The binder covers a largely helical surface of the archaeal phosphate-specific transport system accessory protein PhoU, where a hydrophobic patch lies beside basic and acidic side chains. All structures and binding outcomes described here come from a predictive model, and none has been measured in an experiment.

Target sequence: MTRNKFEQQLAEIKKRLLSMGSLSEELIGLSVQSLKDQDEELAKKVIASDKQIDREYVNIEKKIMRTIAMQAPVAGDLRLLLTALKNATDIERLGDYAKDIAEIALRHKDEEYITKLINIPRMNEIALSMVQISLESFETEDADMARQVHPMDDEVDSLYDRTFRLLTTYILENPKNISQAFSLMLVARHLERVADHALNIANRTIYLKEGDIQYI

Starting binder, 67 residues: SYEEEFEALVAELEDLVAELRELRDRRNESDDPEDRARISSQISIDAADGLETIADKYDADERRRRR

Backbone model:
């Protein structure tokens, strides 16, 4: 196996990961928009698009497995390919969260919201930026870029905590709104999970470059 | 079904809220500042624990449906 041919396959895998990440970012963004606008048709479109991320995952998995079989990479090269597969798994989960948020939008499409979406639009903005930065850091193998994700995760965690506490107050003050308040808490929880997956991707890049076990 | 599982979780949440409101009523009846502070702390703990448990059940139900 020539080193040049392996680098070519790795570059193609990384490019596919970035493309899959962009698709997941788009679906999550549209899901939050469907919630904000109570847009039934947009929510249904997001739900129907979940299979598109699944197809991209399968294609990346097949390419990784073919590269391993055809080129028998060892040591760091094998670790890079297996890391790419773990990253693809994290991105595939993001499709599930987009679908879940869109389903919540459908559940409450005909209801008057008990509150504005609070911190949800801001959490969405940060979480999606974390996905983009984490994948770019893996593509360029840049641990310093990957570290930018850590303070962003702290901000998402803080926004989630504030949202959780506020929704608890709404639940205690007016039990008639329990279903909506729980649904909004679930949306915030899903966005915090998106950020957690991005953090995992970023930490794997740091581990690959520096060998520090705390990042696995 | 998804709708039945979601409504079951809402029912659990309604039970949790009823318990929390009972604690709030007891706190409001107490004249002892230390007792009121203890009950307020218990409300916060029970709300956080109960909501997290119900949200974990939601996550588990969603993962099962996707398999």
């Amino acid at each position: 196996m020539t080193r040049n041919k392996f680098e070519q396959q790795l570059a193609e895998i990384k490019k596919r990961l970035l493309s899959m990440g962009s698709l997941s970012e788009e679906l999550i963004g549209l899901s939050v928009q469907s919630l904000k606008d109570q847009d039934e048709e947009l929510a249904k479109k997001v739900i129907a698009s979940d299979k598109q991320i699944d197809r991209e995952y399968v294609n990346i998995e097949k390419k990784i497995m073919r590269t391993i079989a055809m080129q028998a990479p060892v040591a760091g090269d094998l670790r890079l390919l297996l890391t790419a597969l773990k990253n693809a798994t994290d991105i595939e989960r993001l499709g599930d969260y987009a679908k879940d948020i869109a389903e919540i939008a459908l559940r409450h499409k005909d209801e008057e919201y008990i509150t504005k979406l609070i911190n949800i639009p801001r959490m969405n903005e940060i979480a999606l930026s974390m996905v983009q930065i984490s994948l770019e850091s893996f593509e360029t193998e840049d641990a310093d870029m990957a570290r930018q994700v850590h303070p962003m995760d702290d901000e998402v965690d803080s926004l989630y905590d504030r949202t959780f506490r506020l929704l608890t107050t709404y639940i205690l003050e007016n039990p008639k709104n329990i279903s909506q308040a729980f649904s909004l808490m679930l949306v915030a929880r899903h966005l915090e999970r998106v950020a957690d997956h991005a953090l995992n991707i970023a930490n794997r890049t740091i581990y690959l470059k520096e060998g520090d076990i705390q990042y696995i | 079904s998804y709708e039945e599982e979601f409504e079951a979780l809402v029912a659990e949440l309604e039970d949790l809220v009823a318990e929390l409101r009972e604690l709030r009523d007891r706190r409001n009846e107490s004249d002892d500042p230390e007792d009121r502070a203890r009950i307020s702390s218990q409300i916060s703990i029970d709300a956080a624990d109960g909501l997290e448990t119900i949200a974990d059940k939601y996550d588990a139900d969603e993962r099962r449906r996707r398999r």

Binder helix 1 runs from target R107 across F182, I178 and I171 to L172. Helix 2 passes over target F164, M185 and L186, then reaches the basic R189 and R193 and the acidic D96 and D100. Each variant is made from, and compared with, the best design so far, called the parent.

The swap R21Q, in helix 1, is predicted to be neutral, and the parent is retained. The arginine hydrogen-bonds to the backbone of target L172 and rests against P175, whereas glutamine only grazes P175. These arginine contacts appear to add little.

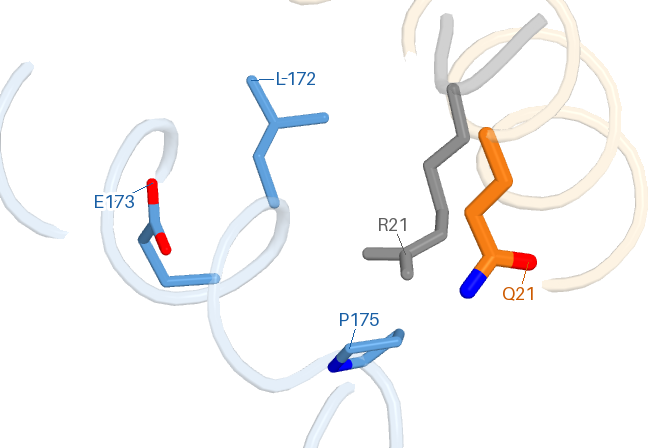
R21Q near target L172, E173 and P175, with the old side chain in gray, the new one in orange and target residues in blue. These views use one predicted model apiece and draw its polar contacts as dashes; the text counts only contacts that most of the models share.

With E62R, in helix 2, predicted affinity rises sharply, and this variant becomes the parent. The glutamate sits close to the like charges of target D100 and E103. Arginine still lies against D100, and binder Y58 gains packing and a hydrogen bond with that same aspartate. Relief of charge repulsion probably explains much of the gain.

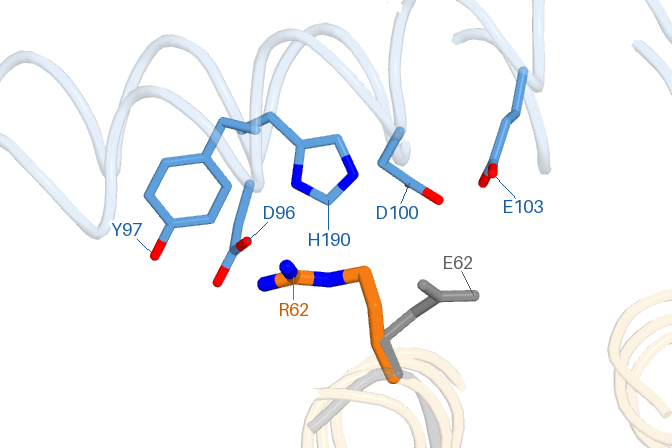
E62R with target D96, Y97, D100, E103 and H190.

V17G scores below the new parent. In the middle of helix 1, valine fits against target I171 and I178, while glycine keeps only a marginal contact with I171. The cost plausibly reflects lost hydrophobic packing, along with glycine's poor tendency to form helices.

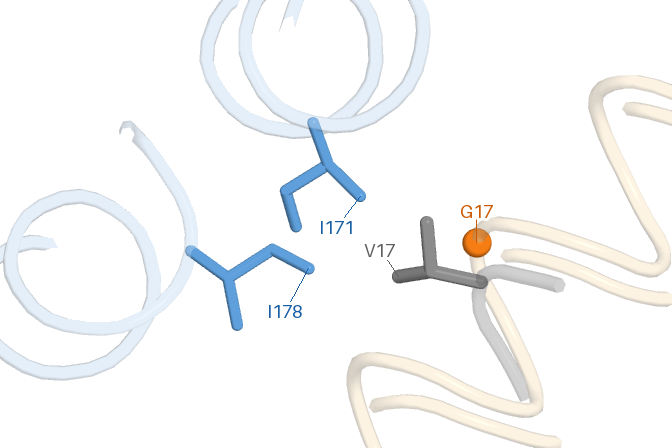
V17G with target I171 and I178.

The L9W variant is expected to be a much weaker binder. Leucine at this helix 1 position only brushes target F182, and the larger tryptophan does no more. Elsewhere, binder Y58 leaves target D100, and binder R66 trades a salt bridge with target E92 for one with D100. The local contacts do not explain the drop, although the bulky ring may shift how the binder sits.

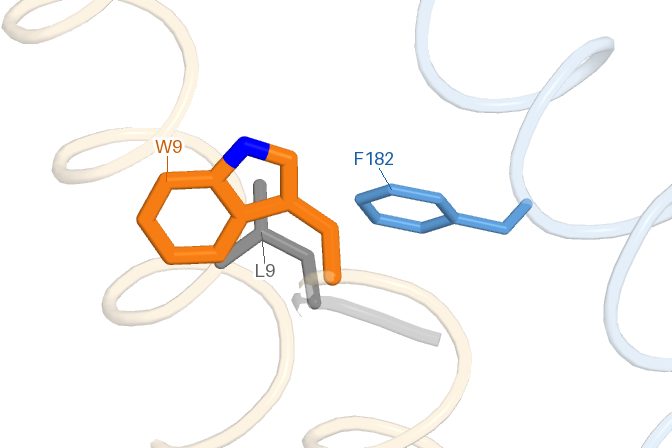
L9W beside target F182.

Together, E14M and D56K are predicted to be strongly deleterious. On helix 1, methionine preserves the glutamate's packing against target I178. On helix 2, lysine gives up the aspartate's salt bridge to target R189 and brings a positive charge near it. The charge reversal is the likelier cause, but neither swap is tested alone.

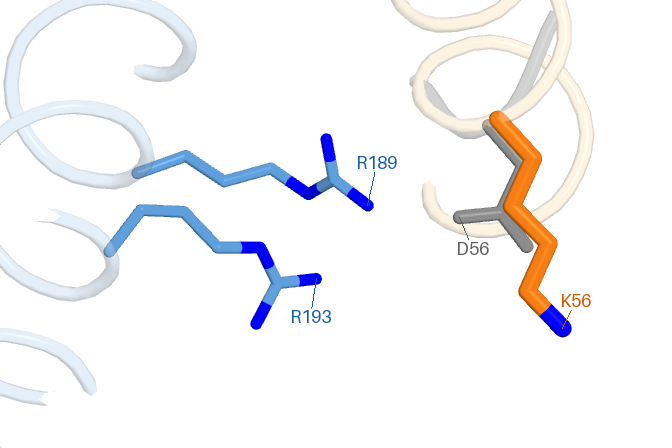
D56K with target R189 and R193.

Predicted affinity falls steeply with E52Y, in helix 2. The glutamate forms a salt bridge with target R189, whereas tyrosine lies against target Y160 and F164. Added aromatic contact is thus no guarantee of improvement. The large ring may suit this site poorly, and its effect cannot be separated from that of the lost charge.

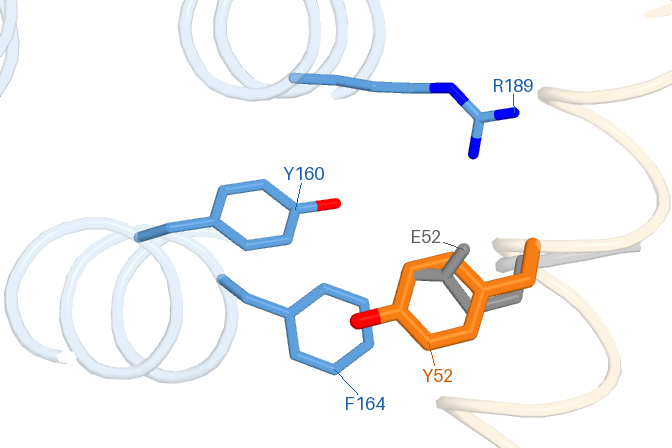
E52Y with target Y160, F164 and R189.

The variant combining L13A and E52A is far less likely to bind, by the model. In the parent, binder L13 sits against target I178 and F182, and binder E52 pairs with target R189. Alanine is probably too short for either role, but the model cannot place this variant reliably, so its contacts are unknown and neither swap can be singled out.

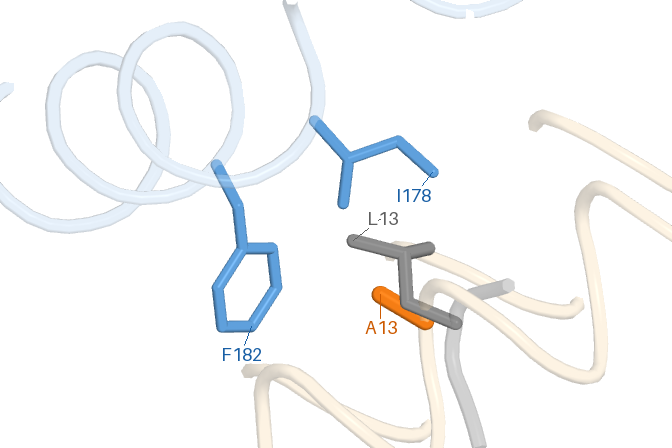
L13A with target I178 and F182.

R24N, late in helix 1, scores far below the parent. Arginine donates a hydrogen bond to the backbone of target L172, while asparagine makes no lasting contact with the target, presumably because it is too short. Helix 2 contacts also change: among other shifts, binder Y58 loses target D100 and the backbone of binder A55 gains a hydrogen bond to target R189.

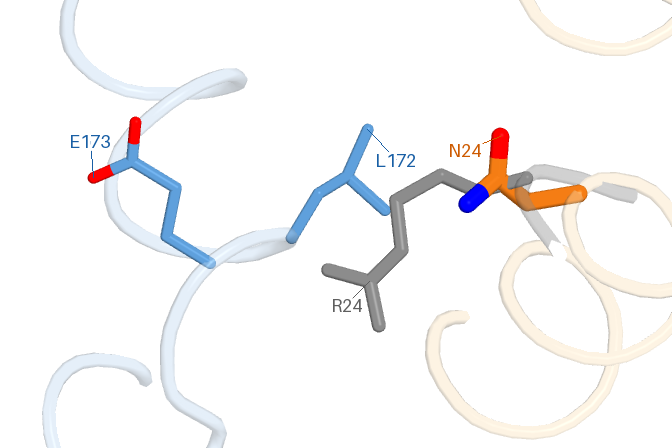
R24N with target L172 and E173.

A48S and D59P, both in helix 2, lower predicted affinity greatly. Serine keeps little of the alanine's contact with target F164, and proline forfeits the aspartate's salt bridges to target R189 and R193. Binder Y58 and R62 also come away from target D100. Proline may distort the helix as well as remove a useful charge, though the share of each swap is unresolved.

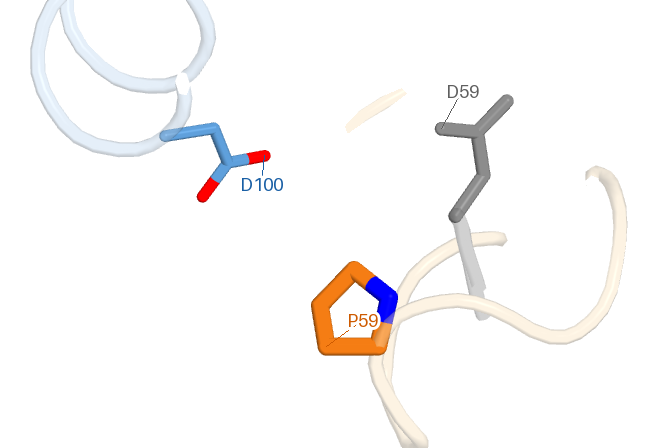
D59P near target D100, with the old binder overlaid on the new pose.

F6E, early in helix 1, is expected to give a far weaker binder. The phenylalanine ring lies against target R107 and F182, whereas glutamate finds no stable partner, even with that arginine nearby. Binder E14 also loses target I178, and binder Y58 loses target D100. The site seems to favor a broad nonpolar face over a complementary charge.

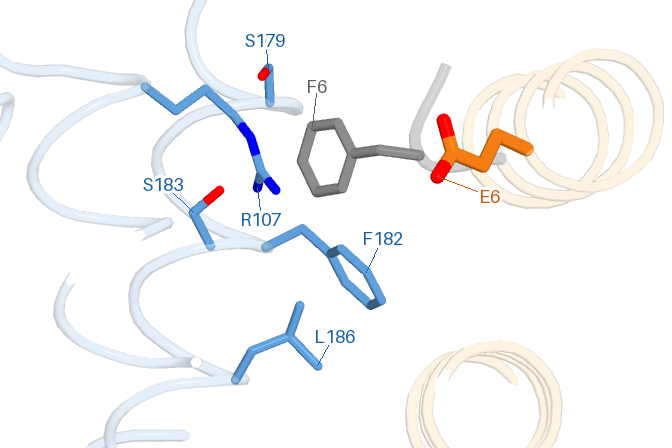
F6E with target R107, S179, F182, S183 and L186.

A variant carrying E52R and R62K scores below the parent. At binder position 52, the salt bridge to target R189 gives way to a glancing contact between like charges. Lysine at 62 stays against target D100 as arginine does, while binder R66 loses its salt bridge to target E92. The reversal at 52 is a plausible cause, but the lysine may contribute.

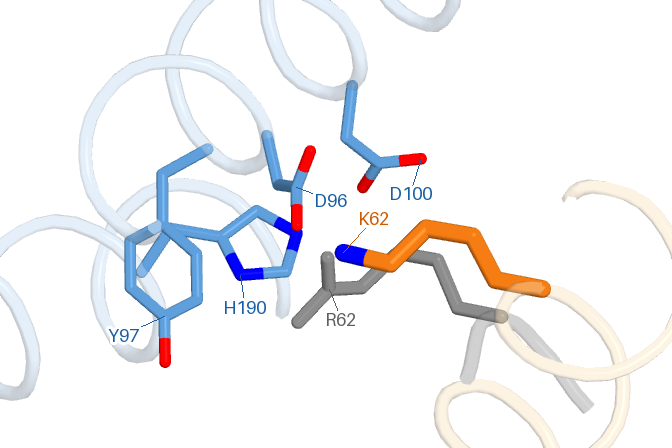
R62K with target D96, Y97, D100 and H190.

Pairing E3L with D59Q is predicted to be highly deleterious. Leucine, near the start of helix 1, contacts target R107 but cannot keep the glutamate's salt bridge to it. Glutamine hydrogen-bonds to target R189 and H190 in place of the aspartate's salt bridges to R189 and R193. Neutral contacts appear to be a poor substitute for charge pairing at one or both sites.

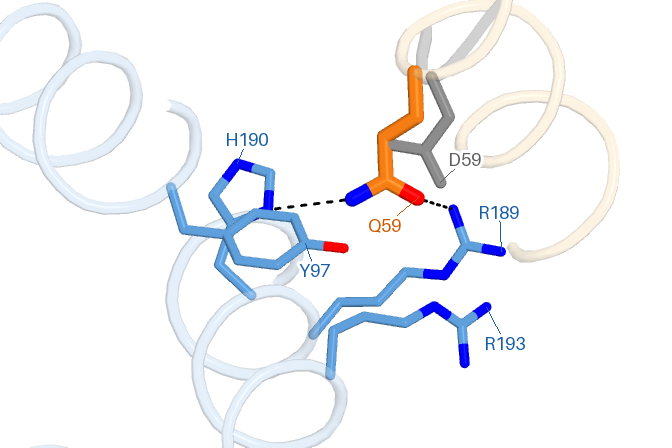
D59Q with target Y97, R189, H190 and R193.

F6H makes binding much less likely, by the model. Histidine remains against target R107 and adds hydrogen bonds to R107 and S179, but lacks the phenylalanine's contact with F182. Binder Y58 and D59 also lose target D100 and R193, respectively. Both polar replacements at position 6 give up target F182, which suggests that this hydrophobic contact matters more than new hydrogen bonds.

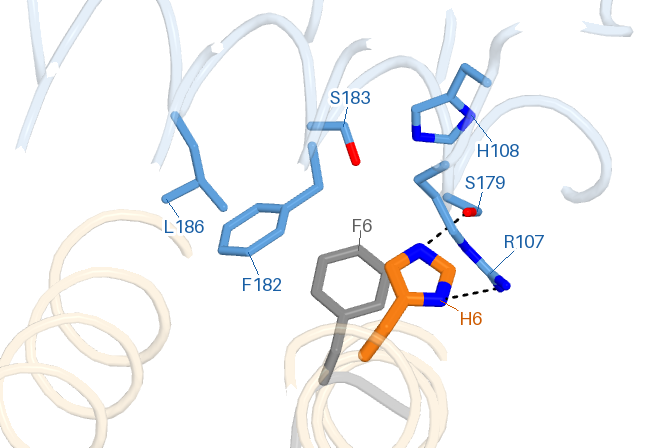
F6H with target R107, H108, S179, F182, S183 and L186.

With R24H, predicted affinity falls a long way. Like asparagine, histidine loses the hydrogen bond to the backbone of target L172 and makes no consistent contact in its place. No other contact changes, which strengthens the inference that the reach of arginine is important here.

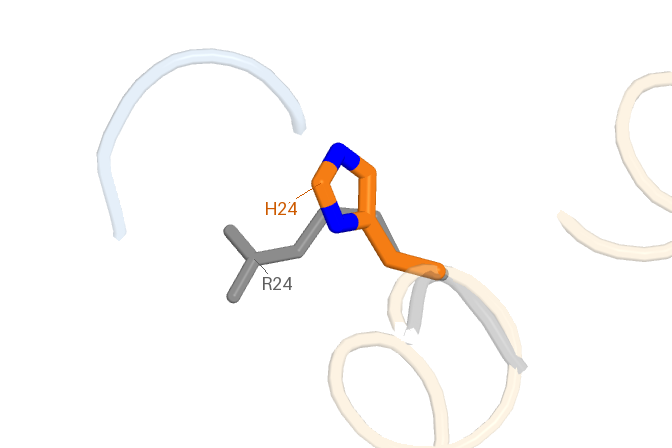
R24H, with the old binder overlaid on the new pose and no target residue near enough to draw.

The variant with L9I and E14Q, both in helix 1, is expected to be a weaker binder. Isoleucine engages target F182 more fully than leucine does, but glutamine retains little of the glutamate's contact with target I178. Binder Y58 moves its hydrogen bond from target D100 to R107, and binder R62 also leaves D100. These losses may outweigh the added packing, and either swap could be responsible.

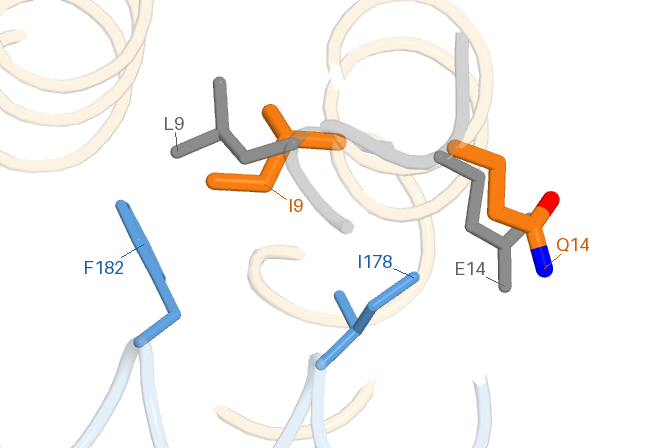
L9I and E14Q with target I178 and F182.

A55M, in helix 2, is predicted to be beneficial and is carried forward with E62R. Alanine contacts only target R189, while methionine keeps that contact and extends to F164, F182, M185 and L186. Binder Y58 also settles against target F182. The flexible, nonpolar side chain probably fills space over the hydrophobic patch that alanine leaves empty.

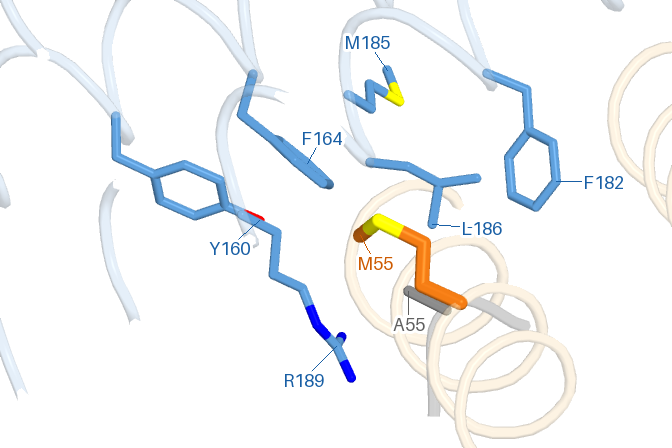
A55M with target Y160, F164, F182, M185, L186 and R189.

E52N with I54E scores above this parent, and both helix 2 swaps are kept. Asparagine gives up the glutamate's hydrogen bond to target Y160 and salt bridge to R189, only skimming those residues and F164. Glutamate at 54 lies against target F182, as isoleucine does. Binder L9 gains packing with F182, and the backbone of binder M55 gains a hydrogen bond to target R189. The contacts at the swapped sites do not explain the gain, which may reflect a small resettling of the binder and cannot be assigned to either swap.

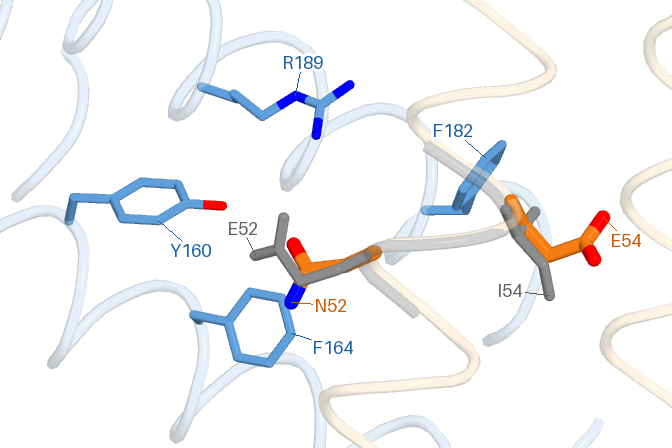
E52N and I54E with target Y160, F164, F182 and R189.

The best design overall carries E52N, I54E, A55M and E62R. It scores far above the starting binder, and its interface is predicted with confidence.

Final sequence: SYEEEFEALVAELEDLVAELRELRDRRNESDDPEDRARISSQISIDAADGLNTEMDKYDADRRRRRR

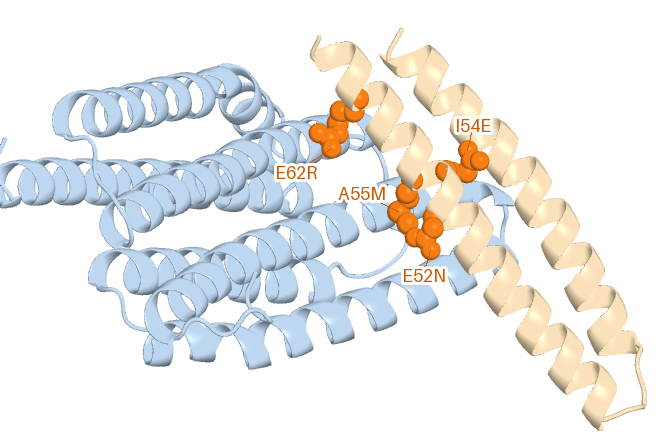
The final complex, with the target in pale blue, the binder in pale orange and the side chains that differ from the start as orange spheres.

Against this target, the predictions favor nonpolar coverage of the patch formed by F164, I171, I178, F182, M185 and L186. The binder supplies it with phenylalanine at 6, valine at 17 and methionine at 55, supported by L13, A48 and L51, whose separate contributions are untested. At the edge of the patch, a long arginine at binder position 24 is favored for reaching the backbone of target L172, whereas position 21 accepts glutamine.

Around this core, the predictions favor complementary charge. Binder D56 and D59 face target R189, with D59 also reaching R193, although the evidence for both comes from paired swaps. Binder R62 and R66 face the acidic region around target D96 and D100, where binder Y58 adds a hydrogen bond. The salt bridge from binder position 52 is dispensable, at least with asparagine there alongside E54 and M55. In the binder, the model disfavors glutamate at 62, polar residues at 6, glycine at 17, shorter side chains at 24 and bulky aromatics at 9 or 52. With less certainty, it also disfavors positive charge at 52 or 56 and proline at 59.